# Designing a minibinder for a Verrucomicrobiota ATP-binding protein

Target sequence: MKRTKKKIEFSSHTGNLALMRNYVRAFLERFPFSERQRTLMVLGVDEACTNIIRYAYRLRDDQLISLSLEGGNDCVCLRLRDYGQQAGPNSMKSRPADLIKPGGLGLHLIRNAFDQVDYVLRSRGTELVLTKNLE

Starting binder: MTPQEMAAELEKYVKEFREAAEAYLATGDTTFAVAIEFGRSYASQAEGYVANPEGFSTKEDLFNFKMLRDKLKLIAEILEHFA

In silico complex, binder last:
């Protein structure tokens, strides 16, 4: 009975990002992360949401973003789901996209915040799976 | 300063702040304190531009500007937390 699961859905409107961050921060406070770890994870999820808005939804603000948060004995898993344009096979994997550019992806910060980062292509859109170990 | 010029400044500071966060994560370097104040000042000034949305050429330009302002505020908050 150690699993905690929460889910929120919101539109790709920038006004929802602050609410999303507060929700994630509150969820993470249930686990023995340091304040530094929690803050970096919130930043990483924010970067990931920004990437969805910019690239999957091309700055449209009326598209659905779903975030599920699950905590168990060994780790916390956050799943960020979009229904927009999928990234090409190499754009999230082989490019130095984490070299910061104006308006860039911030992917390096995402990968530094979490122990595992996986992109799962769905029939529509993409699911980003972010895992942080409880250590 | 035009909205385009302010957007360029916001992009510059977002980039600098991302780099500072990465340096802190890698080495514990906290010499970014002065940059935090400049970034917060620009984020505060950006509020005036957002309050006058007719100054932006397109809806996309306004949306991008708001995202840059919010990102700068967030990263500055992160860096200040570690300082």

Every structure and change in binding described here is a computed estimate, plausible but never measured.

1. What does R18N, in the binder's first helix, do to the starting design? It is predicted to weaken binding. Arg18 forms a salt bridge with the target's Glu47, and with asparagine there the binder cannot be placed reliably. The short, neutral amide probably lacks both the reach and the charge to replace arginine. The starting design remains the baseline.

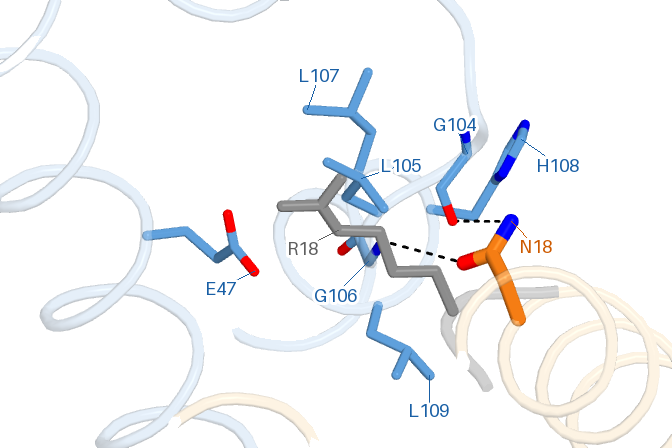
R18N is shown with the old side chain in gray, the new one in orange, and target residues including Glu47, Leu105 and Leu109 in blue. These views use one predicted model apiece and draw its polar contacts as dashes; the text follows the consensus of the predictions, so the two can differ.

2. How does R18H fare alongside K71Q in the third helix? The pair is expected to hurt. Binder Lys71 forms salt bridges with the target's Asp46 and Glu47 and a hydrogen bond to its Thr50. The variant has no dependable pose, perhaps because glutamine and a mostly neutral histidine leave this acidic patch without its positive partners.

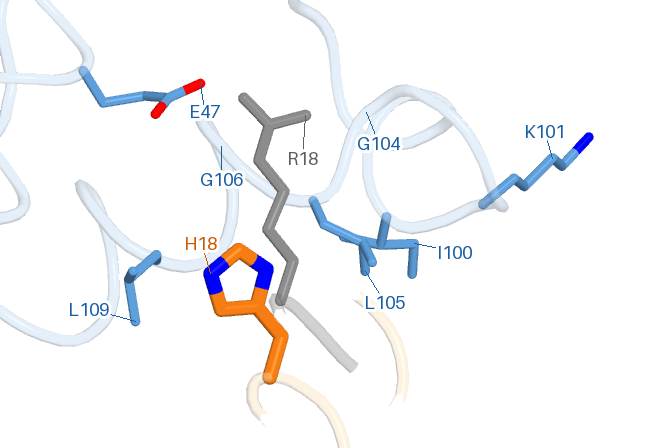
R18H is shown near target residues including Glu47, Ile100 and Lys101.

3. What if the same positions take R18Q and K71N? Predicted binding weakens, and no clear arrangement of the complex emerges. Both amides can form hydrogen bonds, but neither can form a salt bridge. Lost charge is again a likely cause, though the share of each substitution is unknown.

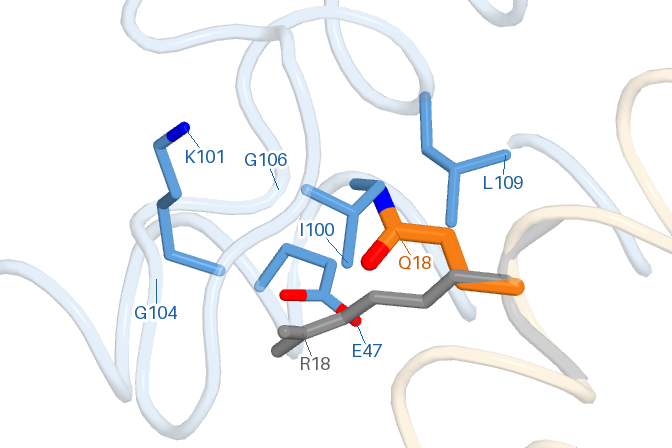
R18Q is overlaid on the baseline pose near target Glu47, Lys101 and Leu109.

4. How does L25M, late in the first helix, affect the design? It is expected to hurt. Binder Leu25 rests against target Leu40, whereas the methionine variant has no trustworthy placement. Both side chains are hydrophobic, so leucine's compact, branched shape may be what suits this spot.

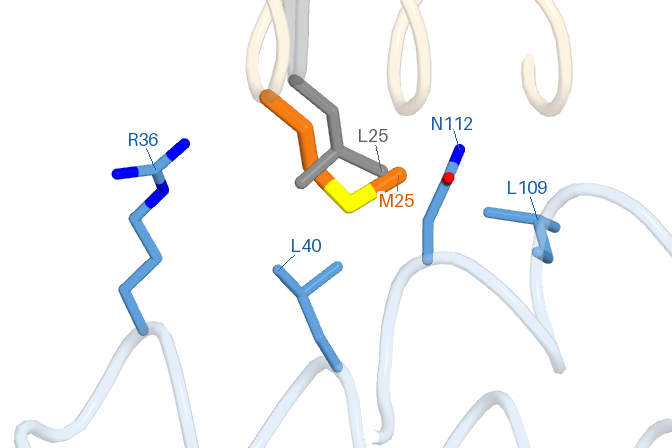
L25M appears with target Arg36, Leu40, Leu109 and Asn112.

5. What follows from A35P and Y42L, both in the second helix? Together they are predicted to strengthen binding greatly. Neither position touches the target consistently, before or after. Elsewhere, binder Leu25 gains contact with target Thr39, and binder Leu74 loses contact with target Asp46. These small changes do not explain the gain, which might come from the binder's own folding or packing. Both substitutions enter the baseline.

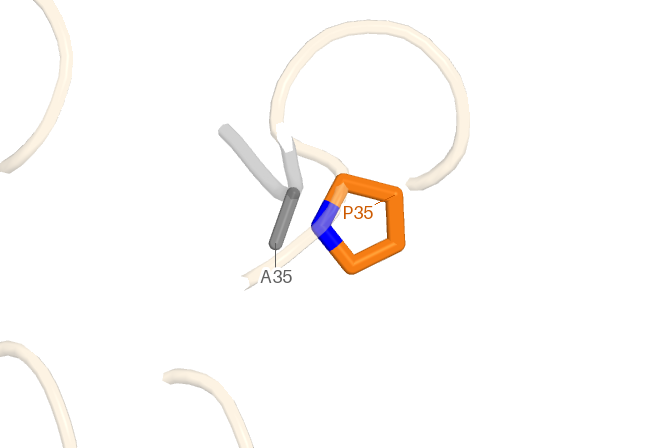
A35P is shown with no target residue close enough to be drawn.

6. What does reversing a first-helix charge with E22R do? It is expected to help a great deal. Like the glutamate in the current baseline, Arg22 lies against the target's His108, Leu109 and Asn112 and hydrogen-bonds to that asparagine. The unchanged partners leave the gain unexplained, though a positive charge or longer side chain may suit this surface better. Arg22 is carried forward.

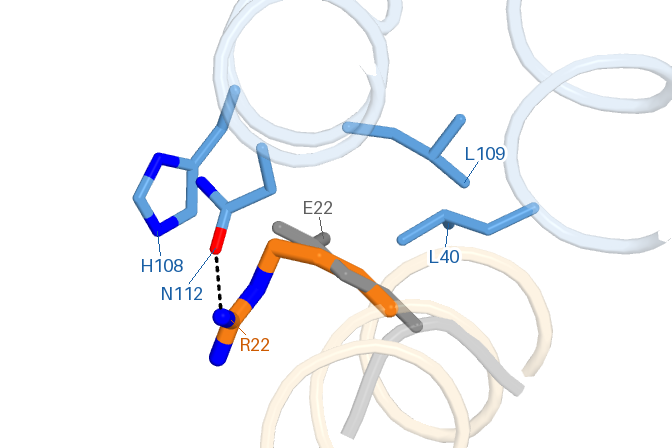
E22R is shown beside target Leu40, His108, Leu109 and Asn112.

7. What happens when L74A shortens a side chain in the third helix? Binding is predicted to weaken sharply. Binder Leu74 leans on target Arg21, whose long side chain offers nonpolar surface as well as charge. Alanine's single methyl group probably cannot fill that space, and the variant's position on the target becomes uncertain.

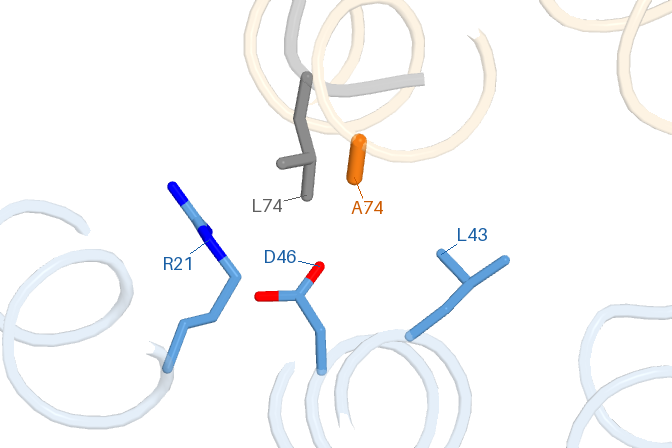
L74A appears with target Arg21, Leu43 and Asp46.

8. How do R18Q and A26G perform together in the first helix? They are expected to hurt. In the baseline, Arg18 pairs with target Glu47 and also touches the target's Gly103, Gly106 and Leu109, whereas Gln18 makes only a hydrogen bond to Glu47. Gly26 gives up alanine's contact with target Asn112, and binder Arg22 loses its hydrogen bond to that residue. Both the lost charge and glycine's tendency to loosen helices could contribute.

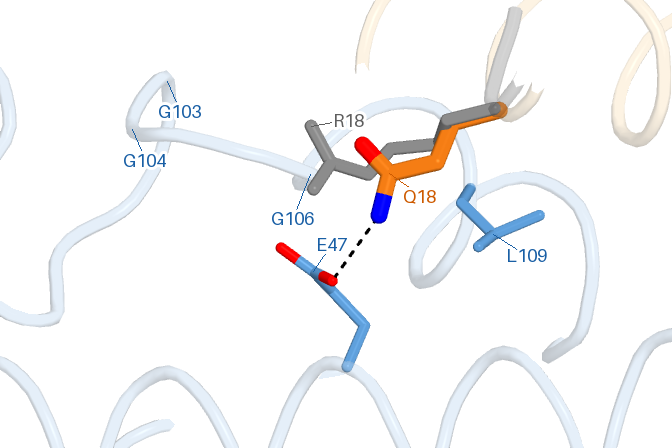
R18Q is shown among target Glu47, Gly103, Gly104, Gly106 and Leu109.

9. What comes of enlarging two side chains with A26L and K71R? A large loss of binding is predicted, and the complex cannot be modelled with confidence. Leucine may crowd target Asn112, where alanine fits. Arginine keeps lysine's charge, but its broad, flat tip may fit poorly among the target's Asp46, Glu47 and Thr50. The variant does not separate these possibilities.

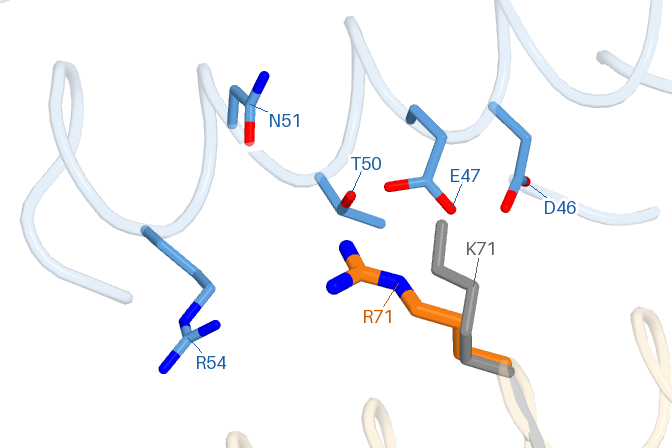
K71R is overlaid on the baseline pose near target Asp46, Glu47, Thr50, Asn51 and Arg54.

10. What is the effect of L25D in the first helix? It is expected to hurt badly. Leu25 nestles among the target's Arg36, Thr39 and Leu40, while Asp25 only grazes target Asn112. The binder shifts, and its Arg18 and Glu11 lose their salt bridges to target Glu47 and Arg54, respectively. A short, charged side chain seems a poor replacement for leucine's nonpolar packing.

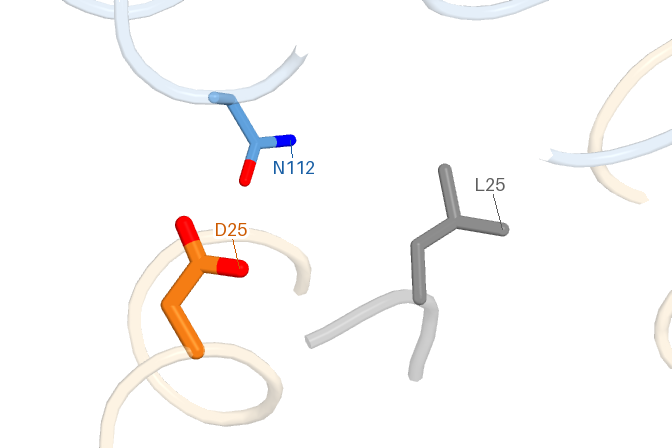
L25D is shown near target Asn112, with the two binders overlaid.

11. Does E19D, which shortens a first-helix side chain by one carbon, make a difference? It is predicted to weaken binding. Glu19 only brushes target His108, and Asp19 has no lasting contact, so the interface explains little. Aspartate is less favorable in helices than glutamate, which may account for the cost.

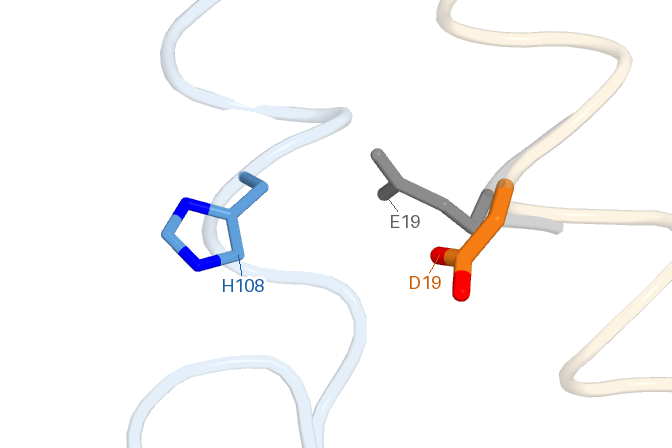
E19D appears beside target His108.

12. What results from R22K in the first helix with F63A in the third? Predicted binding stays about the same, and the baseline is kept. Lys22 still meets target His108 and Asn112, but without arginine's hydrogen bond. Phe63 covers the target's Thr14, Ile53, Leu59 and Asp61, of which Ala63 only skims Leu59. The ring may matter less than its contacts suggest, unless the two substitutions offset each other.

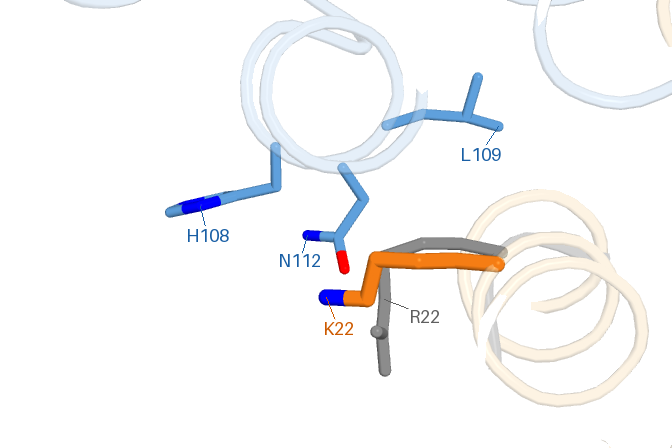
R22K is shown with target His108, Leu109 and Asn112.

13. How does the binder respond to E11K in the first helix and G28L in the following loop? The combination is expected to hurt severely. Glu11's salt bridge to target Arg54 disappears, and Lys11 finds no steady partner. Leu28 settles against target Arg36, but the binder moves and its Arg18 separates from target Glu47. Either the charge reversal or the loss of a flexible loop glycine could be responsible.

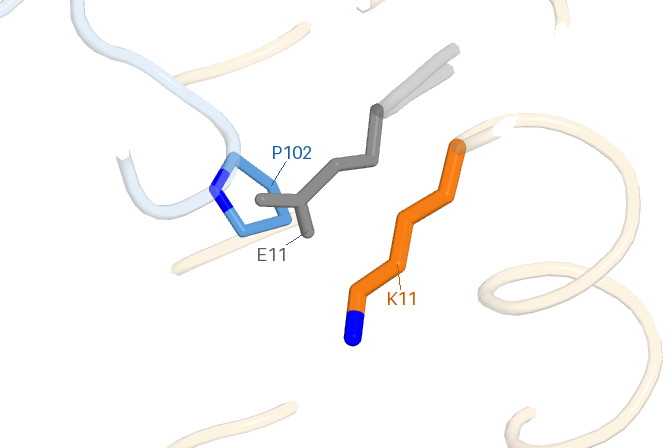
E11K is shown near target Pro102, with the two binders overlaid.

14. What about the neighboring third-helix substitutions D70Q and K71R? They are predicted to weaken binding greatly, and no reliable pose is found. Binder Asp70 has only a glancing contact with target Thr14, while Lys71 engages the target's acidic patch. Since variant 9 shares K71R and also fares badly, suspicion falls on the arginine, although it is never tested alone.

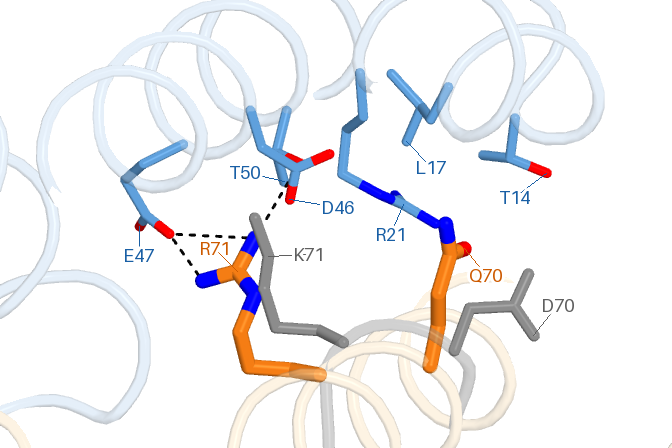
K71R and D70Q appear with target Thr14, Leu17, Arg21, Asp46, Glu47 and Thr50.

15. What do A21L in the first helix and N64D in the third do together? They are expected to hurt. Locally both look reasonable: Leu21 packs against target Leu43, which alanine hardly reaches, and Asp64 turns a hydrogen bond with target Arg54 into a salt bridge. However, the binder shifts, and its Glu11 and Arg18 lose their own salt bridges. The local gains apparently fail to repay the wider disruption.

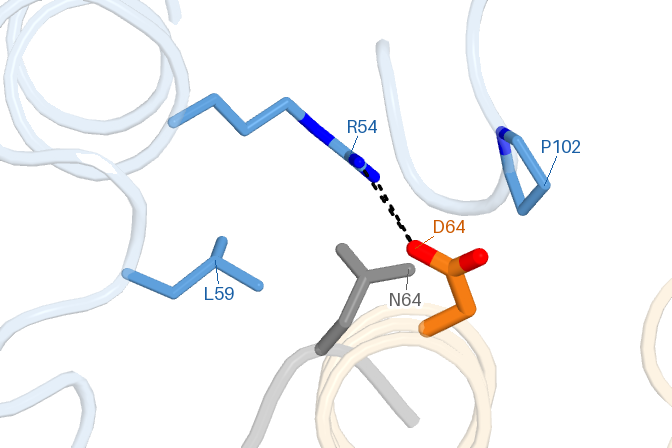
N64D is shown beside target Arg54, Leu59 and Pro102.

16. What if E19K and D70A remove an acid from each of the first and third helices? Predicted binding drops steeply. Glu19 and Asp70 only skirt target His108 and Thr14, respectively, and their replacements make no steady contact. Binder Glu11 also loses its salt bridge, and binder Arg18 loses packing against target Glu47 and Gly106. The damage may be indirect, since the edited positions' own contacts explain little.

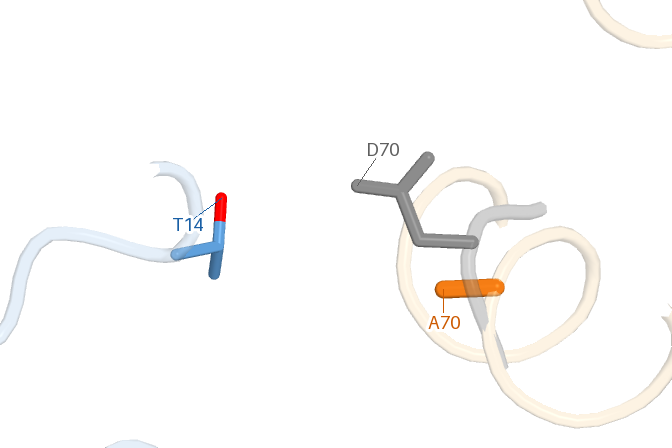
D70A appears near target Thr14.

17. How does R22K fare when paired with L25F in the same helix? This variant is expected to hurt greatly. Phe25 keeps contact with target Thr39 and Leu40 and makes a backbone hydrogen bond with target Arg36, but Lys22 now scarcely reaches its partners, and binder Arg18 loses packing. Because variant 12 tolerates R22K, the bulky ring is the likelier cause, possibly by displacing the helix.

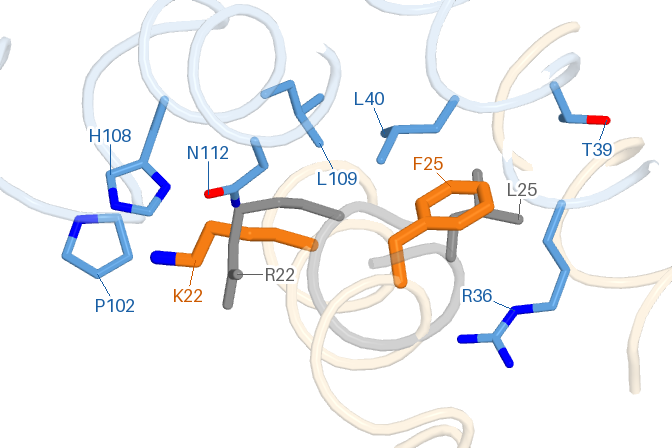
L25F and R22K are shown with target residues including Arg36, Thr39, Leu40, His108 and Asn112.

18. What is the effect of K59V and E80K, at opposite ends of the third helix? They are predicted to strengthen binding, and both join the baseline. Binder Val59 only grazes target Leu59, and position 80 has no steady contact before or after, so direct contacts do not explain the gain. The binder repositions, bringing its loop residues Asp29, Thr31 and Phe32 onto target Arg36, while its Glu11 and Arg18 give up their salt bridges. Neither substitution can be credited alone.

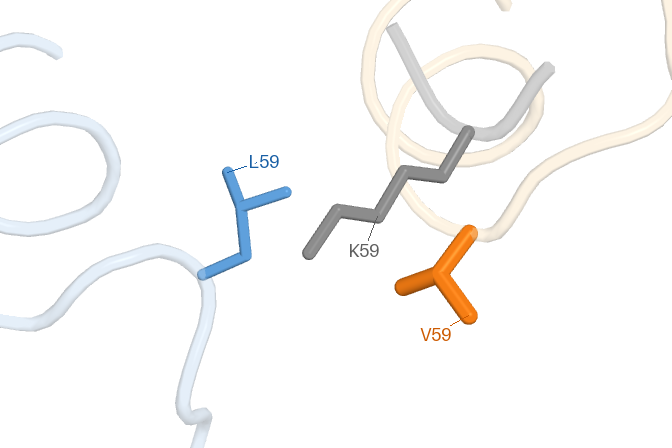
K59V is shown near target Leu59, with the two binders overlaid.

The best design overall is variant 18, which carries E22R, A35P, Y42L, K59V and E80K. Its interface is modelled with confidence, and it is predicted to bind far better than the starting design.

Final binder: MTPQEMAAELEKYVKEFREAARAYLATGDTTFAVPIEFGRSLASQAEGYVANPEGFSTVEDLFNFKMLRDKLKLIAEILKHFA

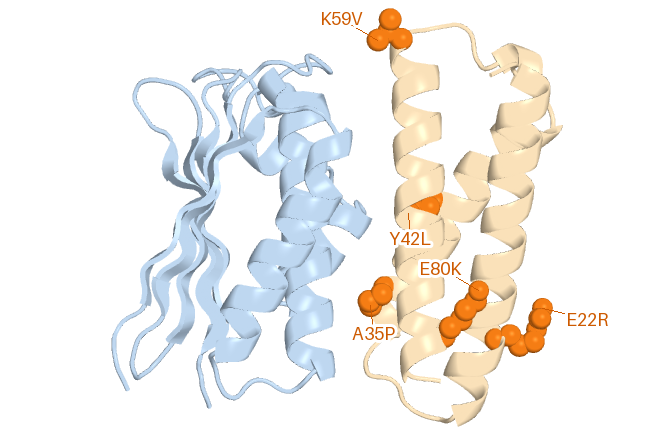
The final complex shows the target in pale blue and the binder in pale orange, with side chains that differ from the start as orange spheres.

The predictions favor a binder whose third helix combines matched charges with nonpolar packing. Lys71 serves the target's Asp46, Glu47 and Thr50, and every variant replacing it fares worse, though always with a second substitution. Position 74 favors leucine over alanine against target Arg21 and Leu43. Hydrophobic Ile78 and Phe82 extend the packing around target Thr39, while polar Asn64 and His81 hydrogen-bond to target Arg54 and Glu35, respectively. Binder Glu60 also pairs with that arginine, whereas the ring of binder Phe63 may be dispensable.

The remaining preferences depend on the pose. Where the binder's first helix lies on the target, the predictions favor arginine at 18, a long positive side chain at 22 and leucine at 25. In the final pose, the loop and second helix take over: binder Asp29 pairs with target Arg36, and binder Phe32, Val34, Pro35 and Phe38 cover a nonpolar surface that includes the target's Leu40, Leu43, Leu105 and Leu109. No substitution tests these later contacts. The predictions argue against removing positive charge opposite the acidic patch, shrinking or charging the packed leucines, and assuming that a conservative substitution or an added contact will be harmless.